# Side-chain replacements in a minibinder against a FeoA-like protein

A glutamate on an exposed β-strand marks the site on this target, a bacterial ferrous iron transporter FeoA-like domain-containing protein. It offers a partner both a backbone to pair with and a charged side chain. All structures and binding effects described here are computed, not measured.

Target sequence: MVSLVEIKVGQRVEILDFIDSTVSRFFSCFGIEKGQQITCIAKPGPVIIQRNQQEIAVGRDLSKQIYVKVI

Starting 76-residue binder: GQNAFLIAIDKKTKKFYVLLFRYNKKDVKRLRKFLKSFGLKEEFFVVEDEEDDDEEEADEEEVEEMKKFIKERLNQ

Backbone model:
Amino acid sequence: MVSLVEIKVGQRVEILDFIDSTVSRFFSCFGIEKGQQITCIAKPGPVIIQRNQQEIAVGRDLSKQIYVKVI
Amino acid sequence: GQNAFLIAIDKKTKKFYVLLFRYNKKDVKRLRKFLKSFGLKEEFFVVEDEEDDDEEEADEEEVEEMKKFIKERLNQ
């Protein structure tokens, strides 16, 4: 288990948990929930993740609050 | 840093969605204005848990990277 801020570009990960329910609710609007897989496509500072037709830039501090496992 | 900035784009619809979480009110006002200047619609902004004006300021490097994220995808 690592935080989203720790993953590397190109890695595919499964979402395990969110520390904050507001963040969880926001991701849920895009169908991104626990158990779903996402890919890190860039880390220019924010972590940029992709799922299907969606790309999400997640601020660095927020990325520390999202737990994943590398697949 | 407790404040959080998240931007999502649905590439199919080209719509941007924004979360501003735990920013002070001064920075919320500034960031809303900045986002609107790119033509992003305020109806897709979620602002949660605004803090007092003397709380943690926004990270300007992160704001600049978020600007680049938007600009790169507006022109796709």
């Amino acid at each position: 288990m690592v935080s989203l801020v720790e993953i590397k570009v190109g890695q595919r990960v499964e979402i395990l948990d969110f520390i904050d329910s507001t963040v969880s609710r926001f991701f849920s609007c895009f169908g991104i929930e626990k158990g779903q897989q996402i890919t890190c496509i860039a880390k220019p500072g924010p972590v940029i993740i992709q799922r299907n037709q969606q790309e999400i830039a997640v601020g660095r501090d927020l990325s520390k609050q999202i737990y994943v496992k590398v697949i | 840093g407790q404040n959080a900035f998240l931007i999502a784009i649905d590439k199919k619809t080209k719509k941007f969605y924004v979360l501003l979480f735990r920013y002070n009110k001064k920075d919320v006002k500034r960031l809303r204005k900045f986002l609107k200047s790119f033509g992003l619609k305020e109806e897709f902004f979620v602002v949660e848990d605004e803090e007092d004006d003397d709380e943690e300021e926004a990270d300007e490097e992160e704001v600049e990277e978020m600007k680049k994220f938007i600009k790169e995808r507006l022109n796709q």

That glutamate is target E55. The binder's first strand and following loop pair with the target backbone from Q53 to G59. Its second and third strands face the target helix bearing F26 and F30, while its second helix covers target P46, I48 and A57. Each round alters the working design, the best binder so far.

## Round 1: N3→I, I7→E, A8→W, L19→F

With N3→I, I7→E, A8→W and L19→F, the binder ranks far lower than the start. Originally, I7 pairs with target A57, A8 lies against target F30 and I56, L19 meets target F26, and N3 grazes target D61. The variant cannot be placed reliably. A new charge or a bulky ring on the pairing strand may be responsible.

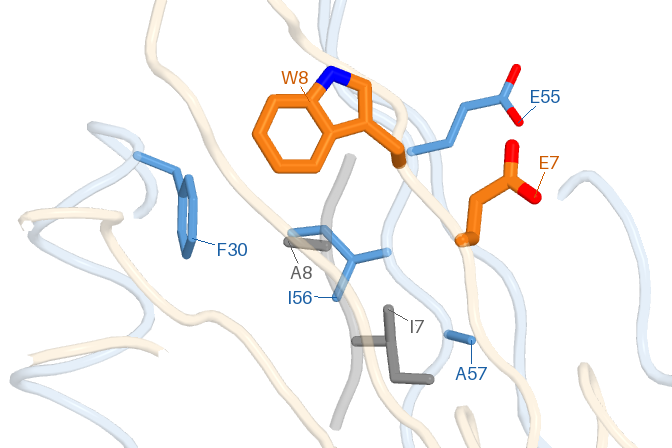
I7→E and A8→W are overlaid on the earlier pose, with old side chains gray, new ones orange, and target F30, E55, I56 and A57 blue. Dashes in these pictures mark polar contacts in a single prediction; some don't hold up in repeat predictions, and the text doesn't count them.

## Round 2: F5→W, I9→Y

The first-strand replacements F5→W and I9→Y are predicted to strengthen binding. W5 keeps the backbone hydrogen bond to target G59 and adds packing against P46, A57 and G59. Y9 still pairs with target E55 but no longer packs against it. The broader indole ring plausibly supplies the gain, although neither replacement is tested alone. Both enter the working design.

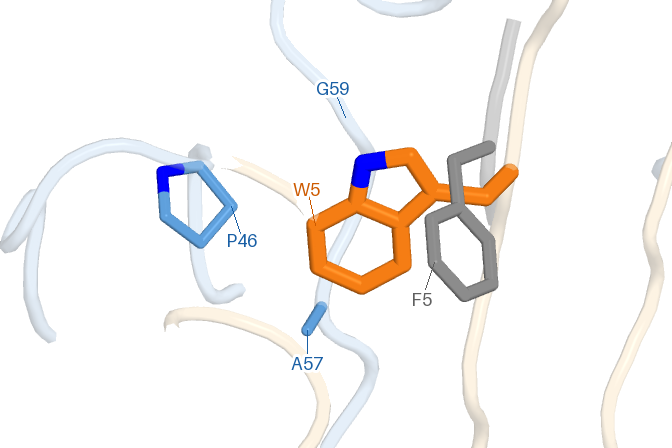
F5→W is shown with target P46, A57 and G59.

## Round 3: Y9→V, D10→G

Combining Y9→V and D10→G gives a binder predicted to bind far worse. Y9 pairs with target E55 and D10 brushes target Q53 and Q54, but the variant has no dependable pose. Glycine's flexibility may loosen this end of the first strand.

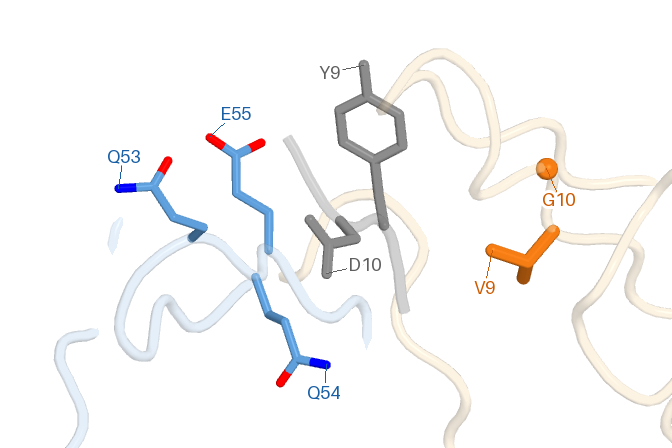
Y9→V and D10→G are overlaid on the earlier pose beside target Q53, Q54 and E55.

## Round 4: E48→Q, E61→Y

E48→Q and E61→Y leave the ranking about level and are not kept. On the third strand, Q48 retains contact with target F26 but loses the salt bridge to R25. On the second helix, Y61 trades a bridge to target R60 for a hydrogen bond to the P44 backbone and contact with G45. Binder E65 also loses its R60 bridge. Gains and losses may offset each other.

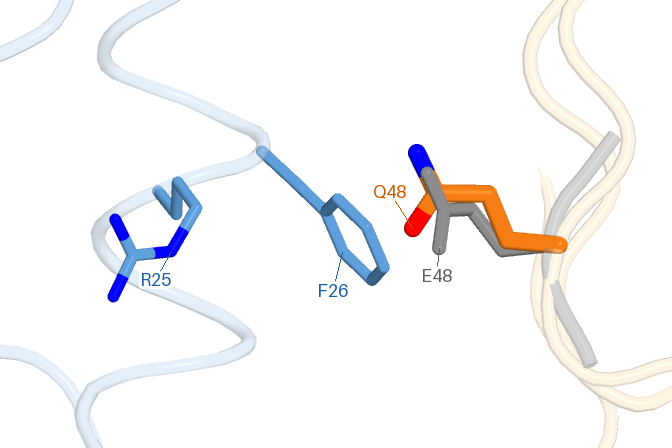
E48→Q is shown with target R25 and F26.

## Round 5: D10→E, E48→W

Predicted binding is essentially unchanged by D10→E and E48→W. The longer E10 reaches a hydrogen bond with target Q54, and W48 rests on target R25 and F26, giving up the salt bridge. The new contacts bring no net advantage, so the working design stands.

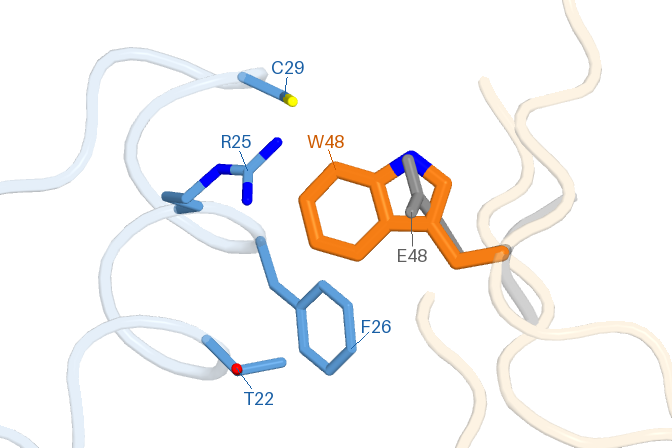
E48→W is shown with target T22, R25, F26 and C29.

## Round 6: E61→P, E62→D

The pair E61→P and E62→D ranks lower. Position 61 loses its salt bridge to target R60, and position 62 no longer sits near the like-charged target D61. Because Y61 gives up the same bridge without a net penalty, proline's disturbance of the second helix is a likelier explanation.

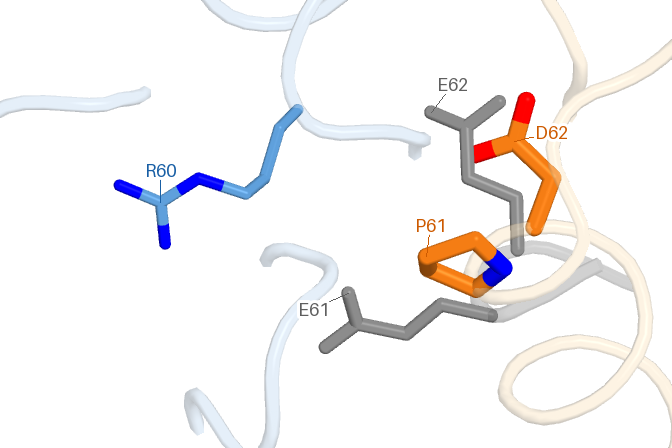
E61→P and E62→D are shown with target R60.

## Round 7: L6→Q, Y17→G, E61→P, E62→V

Together, L6→Q, Y17→G, E61→P and E62→V are predicted to weaken binding. Q6 hydrogen-bonds to the target F26 backbone but puts a polar amide among F27, F30 and L62. G17 gives up most of tyrosine's contact with target F30, and neither P61 nor V62 holds a contact. Any of these changes could contribute.

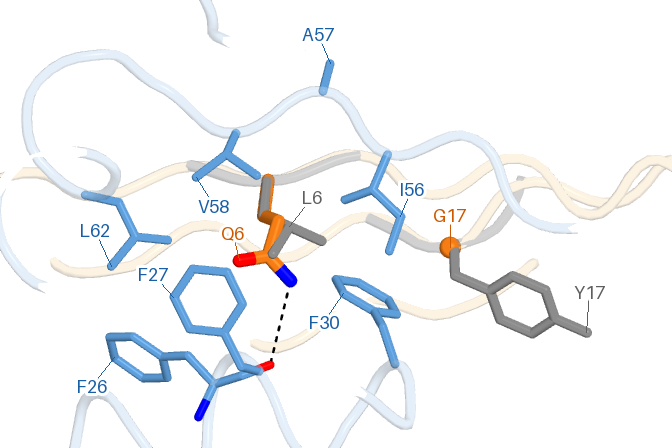
L6→Q and Y17→G are shown with target residues including F26, F27, F30 and L62.

## Round 8: Y9→K, E48→R

A variant carrying Y9→K and E48→R is far inferior by the score. Beforehand, Y9 pairs with target E55 and E48 bridges to target R25; afterwards, no reliable complex emerges. R48 may repel R25, and lysine may suit position 9 poorly despite the nearby glutamate.

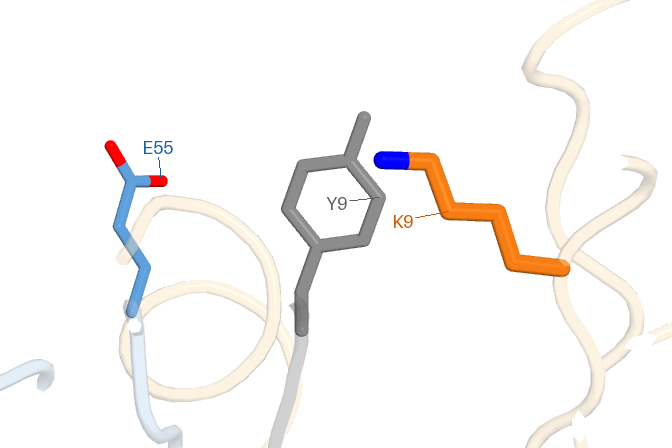
Y9→K is overlaid on the earlier pose beside target E55.

## Round 9: E48→D, E65→R

With E48→D and E65→R, the binder is predicted to bind worse. The shorter D48 loses target R25 and F26. On the second helix, R65 keeps target P46 and hydrogen-bonds to the P44 backbone, but cannot bridge to R60. A positive charge near that arginine may be unfavorable.

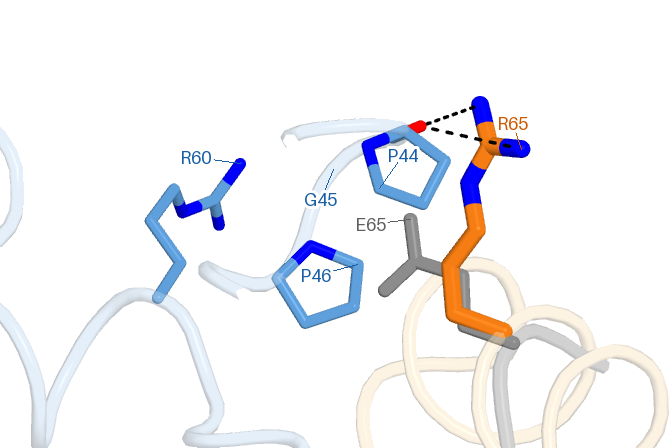
E65→R is shown with target P44, G45, P46 and R60.

## Round 10: I7→V, A8→S

I7→V with A8→S ranks about equal to the working design, which stays. V7 preserves the backbone bond to target A57, as expected of another strand-favoring residue. S8 keeps target F30 but loses I56, suggesting some tolerance for a small polar group here.

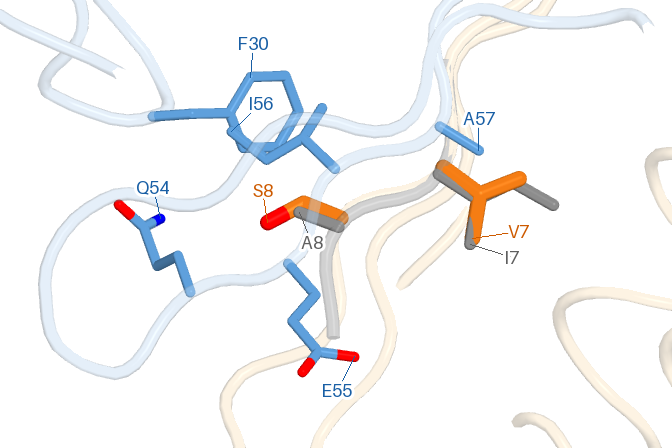
I7→V and A8→S are shown with target F30 and Q54 through A57.

## Round 11: K12→H, Y17→I, E65→D, F69→W

The set K12→H, Y17→I, E65→D and F69→W ranks lower. Loop residue H12 loses target Q53, and neighboring binder K11 loses its salt bridge to target E55. On the second helix, W69 keeps target I48, E55 and A57 but loses I56. I17 still touches target F30, and D65 still bridges to target R60. Looser contact along the target strand may explain the decline.

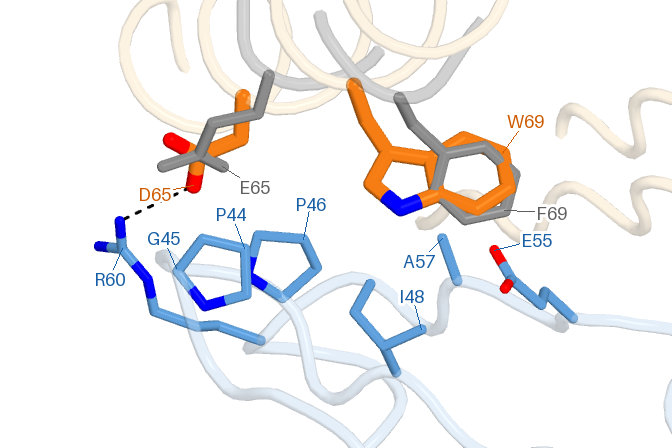
F69→W and E65→D are shown with target residues including P46, I48, E55, A57 and R60.

## Round 12: A8→L, E65→L

A8→L and E65→L make no clear difference to predicted binding and are not retained. L8 adds target Q54 to its contacts with F30 and I56. L65 keeps target P46 but loses G45 and the R60 bridge, so that bridge appears dispensable in this combination.

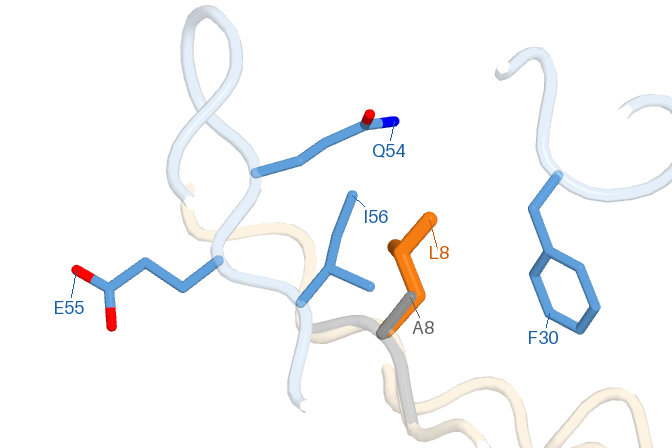
A8→L is shown with target F30, Q54, E55 and I56.

## Round 13: K12→Y, L19→W, F21→M, E61→S

The ranking holds roughly steady after K12→Y, L19→W, F21→M and E61→S, and none is kept. On the second strand, W19 adds target C29 to F26 and F30, while M21 retains target T22 and F26. Y12 still meets target Q53, and S61 loses the bridge to target R60. Wider coverage of the target helix brings no evident net benefit.

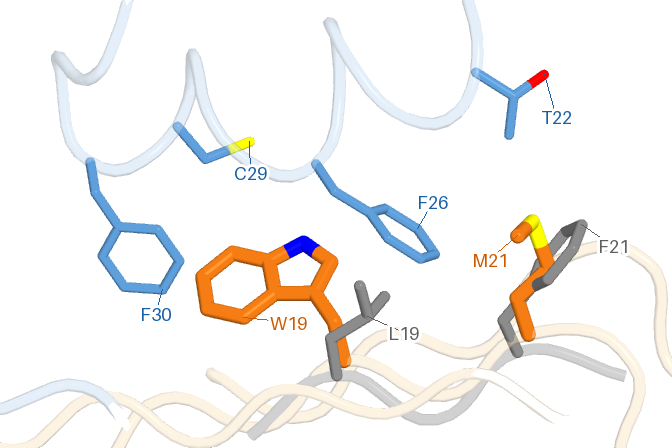
L19→W and F21→M are shown with target T22, F26, C29 and F30.

## Round 14: Q2→P, L6→A, L19→K, R73→Q

With Q2→P, L6→A, L19→K and R73→Q, the binder is predicted to bind better. A6 touches target F26 in place of F27, F30, I56 and L62, and K19 keeps target F26 but loses F30. On the second helix, Q73 turns a salt bridge to target E55 into a hydrogen bond, while P2 skims target D61.

Elsewhere, binder D10 gains a hydrogen bond to target Q54, and binder F21 shifts from target F26 to L62. The smaller alanine may let the sheet settle differently, but the contacts do not identify a cause. All four replacements carry forward.

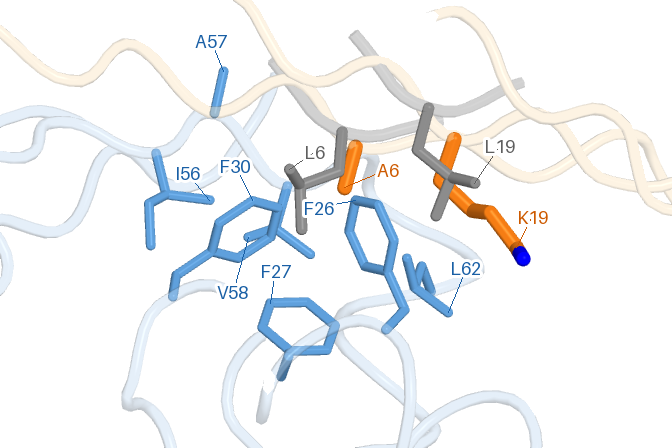
L6→A and L19→K are shown with target residues including F26, F27, F30, I56 and L62.

## Round 15: I7→V, K26→E

I7→V and K26→E yield a design inferior by the score. V7 still pairs with target A57, and binder position 26, on the first helix, makes no lasting contact in either form. Binder D10 loses its hydrogen bond to target Q54 and binder F69 loses target I56, suggesting an indirect effect.

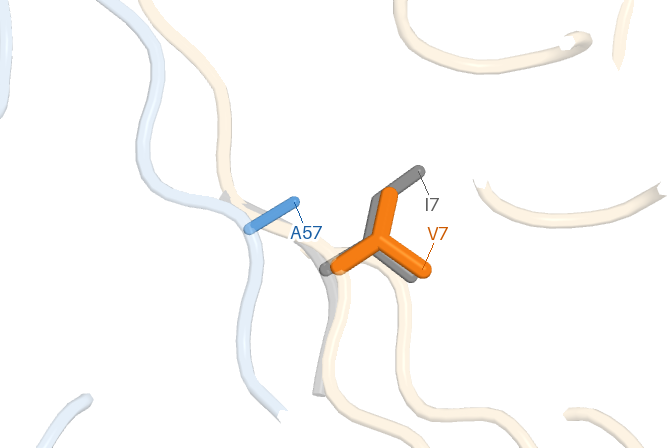
I7→V is shown with target A57.

## Round 16: N3→P, K29→E

The variant with N3→P and K29→E ranks higher and becomes the working design. Like asparagine, P3 only grazes target D61, and first-helix position 29 stays off the interface. Binder F21 gains target V23, but contacts explain little. Proline may stiffen the loop leading into the pairing strand.

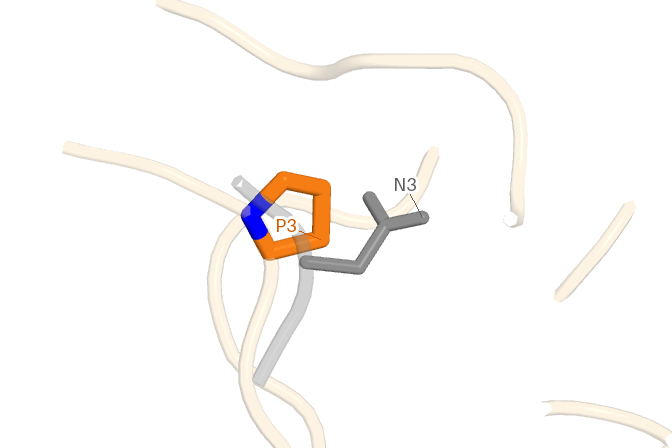
N3→P is shown, with no target residue near enough to draw.

## Round 17: Y17→N, Q73→H

Y17→N and Q73→H are predicted to weaken binding. N17 still touches target F30, and H73 still hydrogen-bonds to target E55. Other contacts shift both ways, including loss of the bond from binder D10 to target Q54. A small amide may cover F30 less effectively than an aromatic ring.

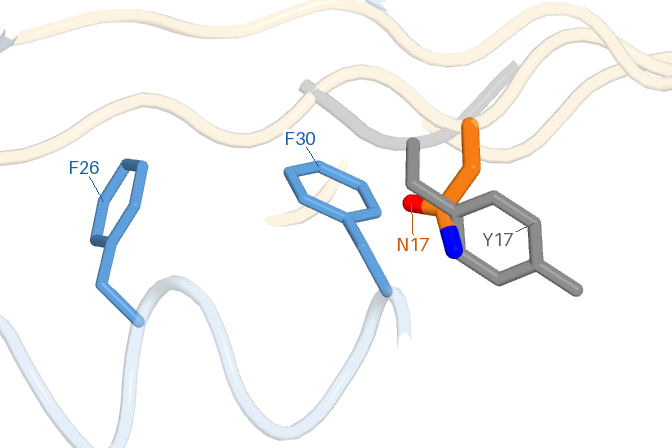
Y17→N is shown with target F26 and F30.

## Round 18: I7→V, Q73→R

After I7→V and Q73→R, the binder ranks lower. V7 keeps its pairing with target A57, and R73 restores the salt bridge to target E55. However, binder D10 loses target Q54 and binder E50 loses target T22. Valine's missing methyl group may subtly alter strand seating, although it carries no net cost alongside S8 in round 10.

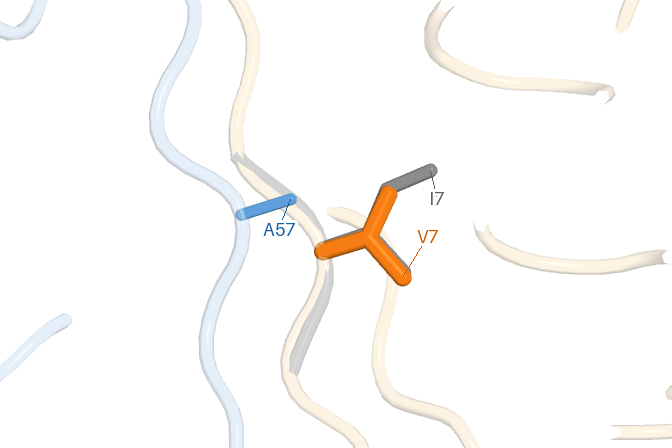
I7→V is shown with target A57.

## The resulting design and what the target wants

The best design comes from round 16. It carries Q2→P, N3→P, F5→W, L6→A, I9→Y, L19→K, K29→E and R73→Q, ranks far higher than the start, and has a confidently predicted interface.

Final sequence: GPPAWAIAYDKKTKKFYVKLFRYNKKDVERLRKFLKSFGLKEEFFVVEDEEDDDEEEADEEEVEEMKKFIKEQLNQ

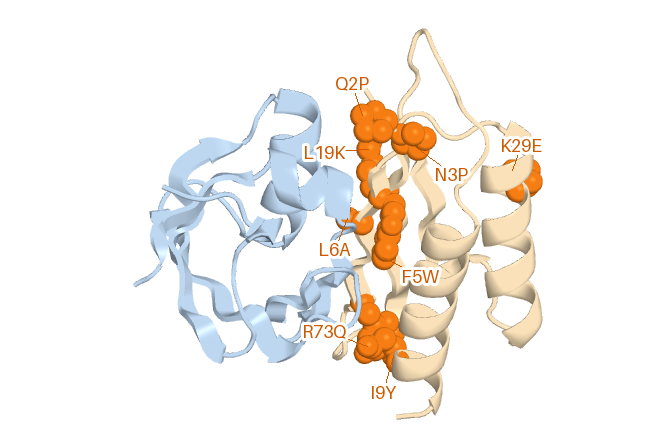
The final complex shows the target in pale blue, the binder in pale orange, and side chains that differ from the start as orange spheres.

The predictions favor backbone pairing from binder positions 5, 7, 9 and 11 to target G59, A57, E55 and Q53. Because replacements always come in groups, individual preferences remain inferences. Along the strand, these are tryptophan at 5 over target P46, alanine at 6, isoleucine at 7, tyrosine at 9 and an acidic residue at 10 near target Q54. Position 8 accepts alanine, serine or leucine.

Around the strand, the predictions favor tyrosine at 17 against target F30, phenylalanine at 69 over target I48 and A57, a nonpolar residue at 21 and glutamine at 73 beside target E55. They disfavor combinations that put charge at 7 or 9, tryptophan at 8, glycine at 10, proline at 61, or arginine at 48 or 65, opposite the target's own arginines.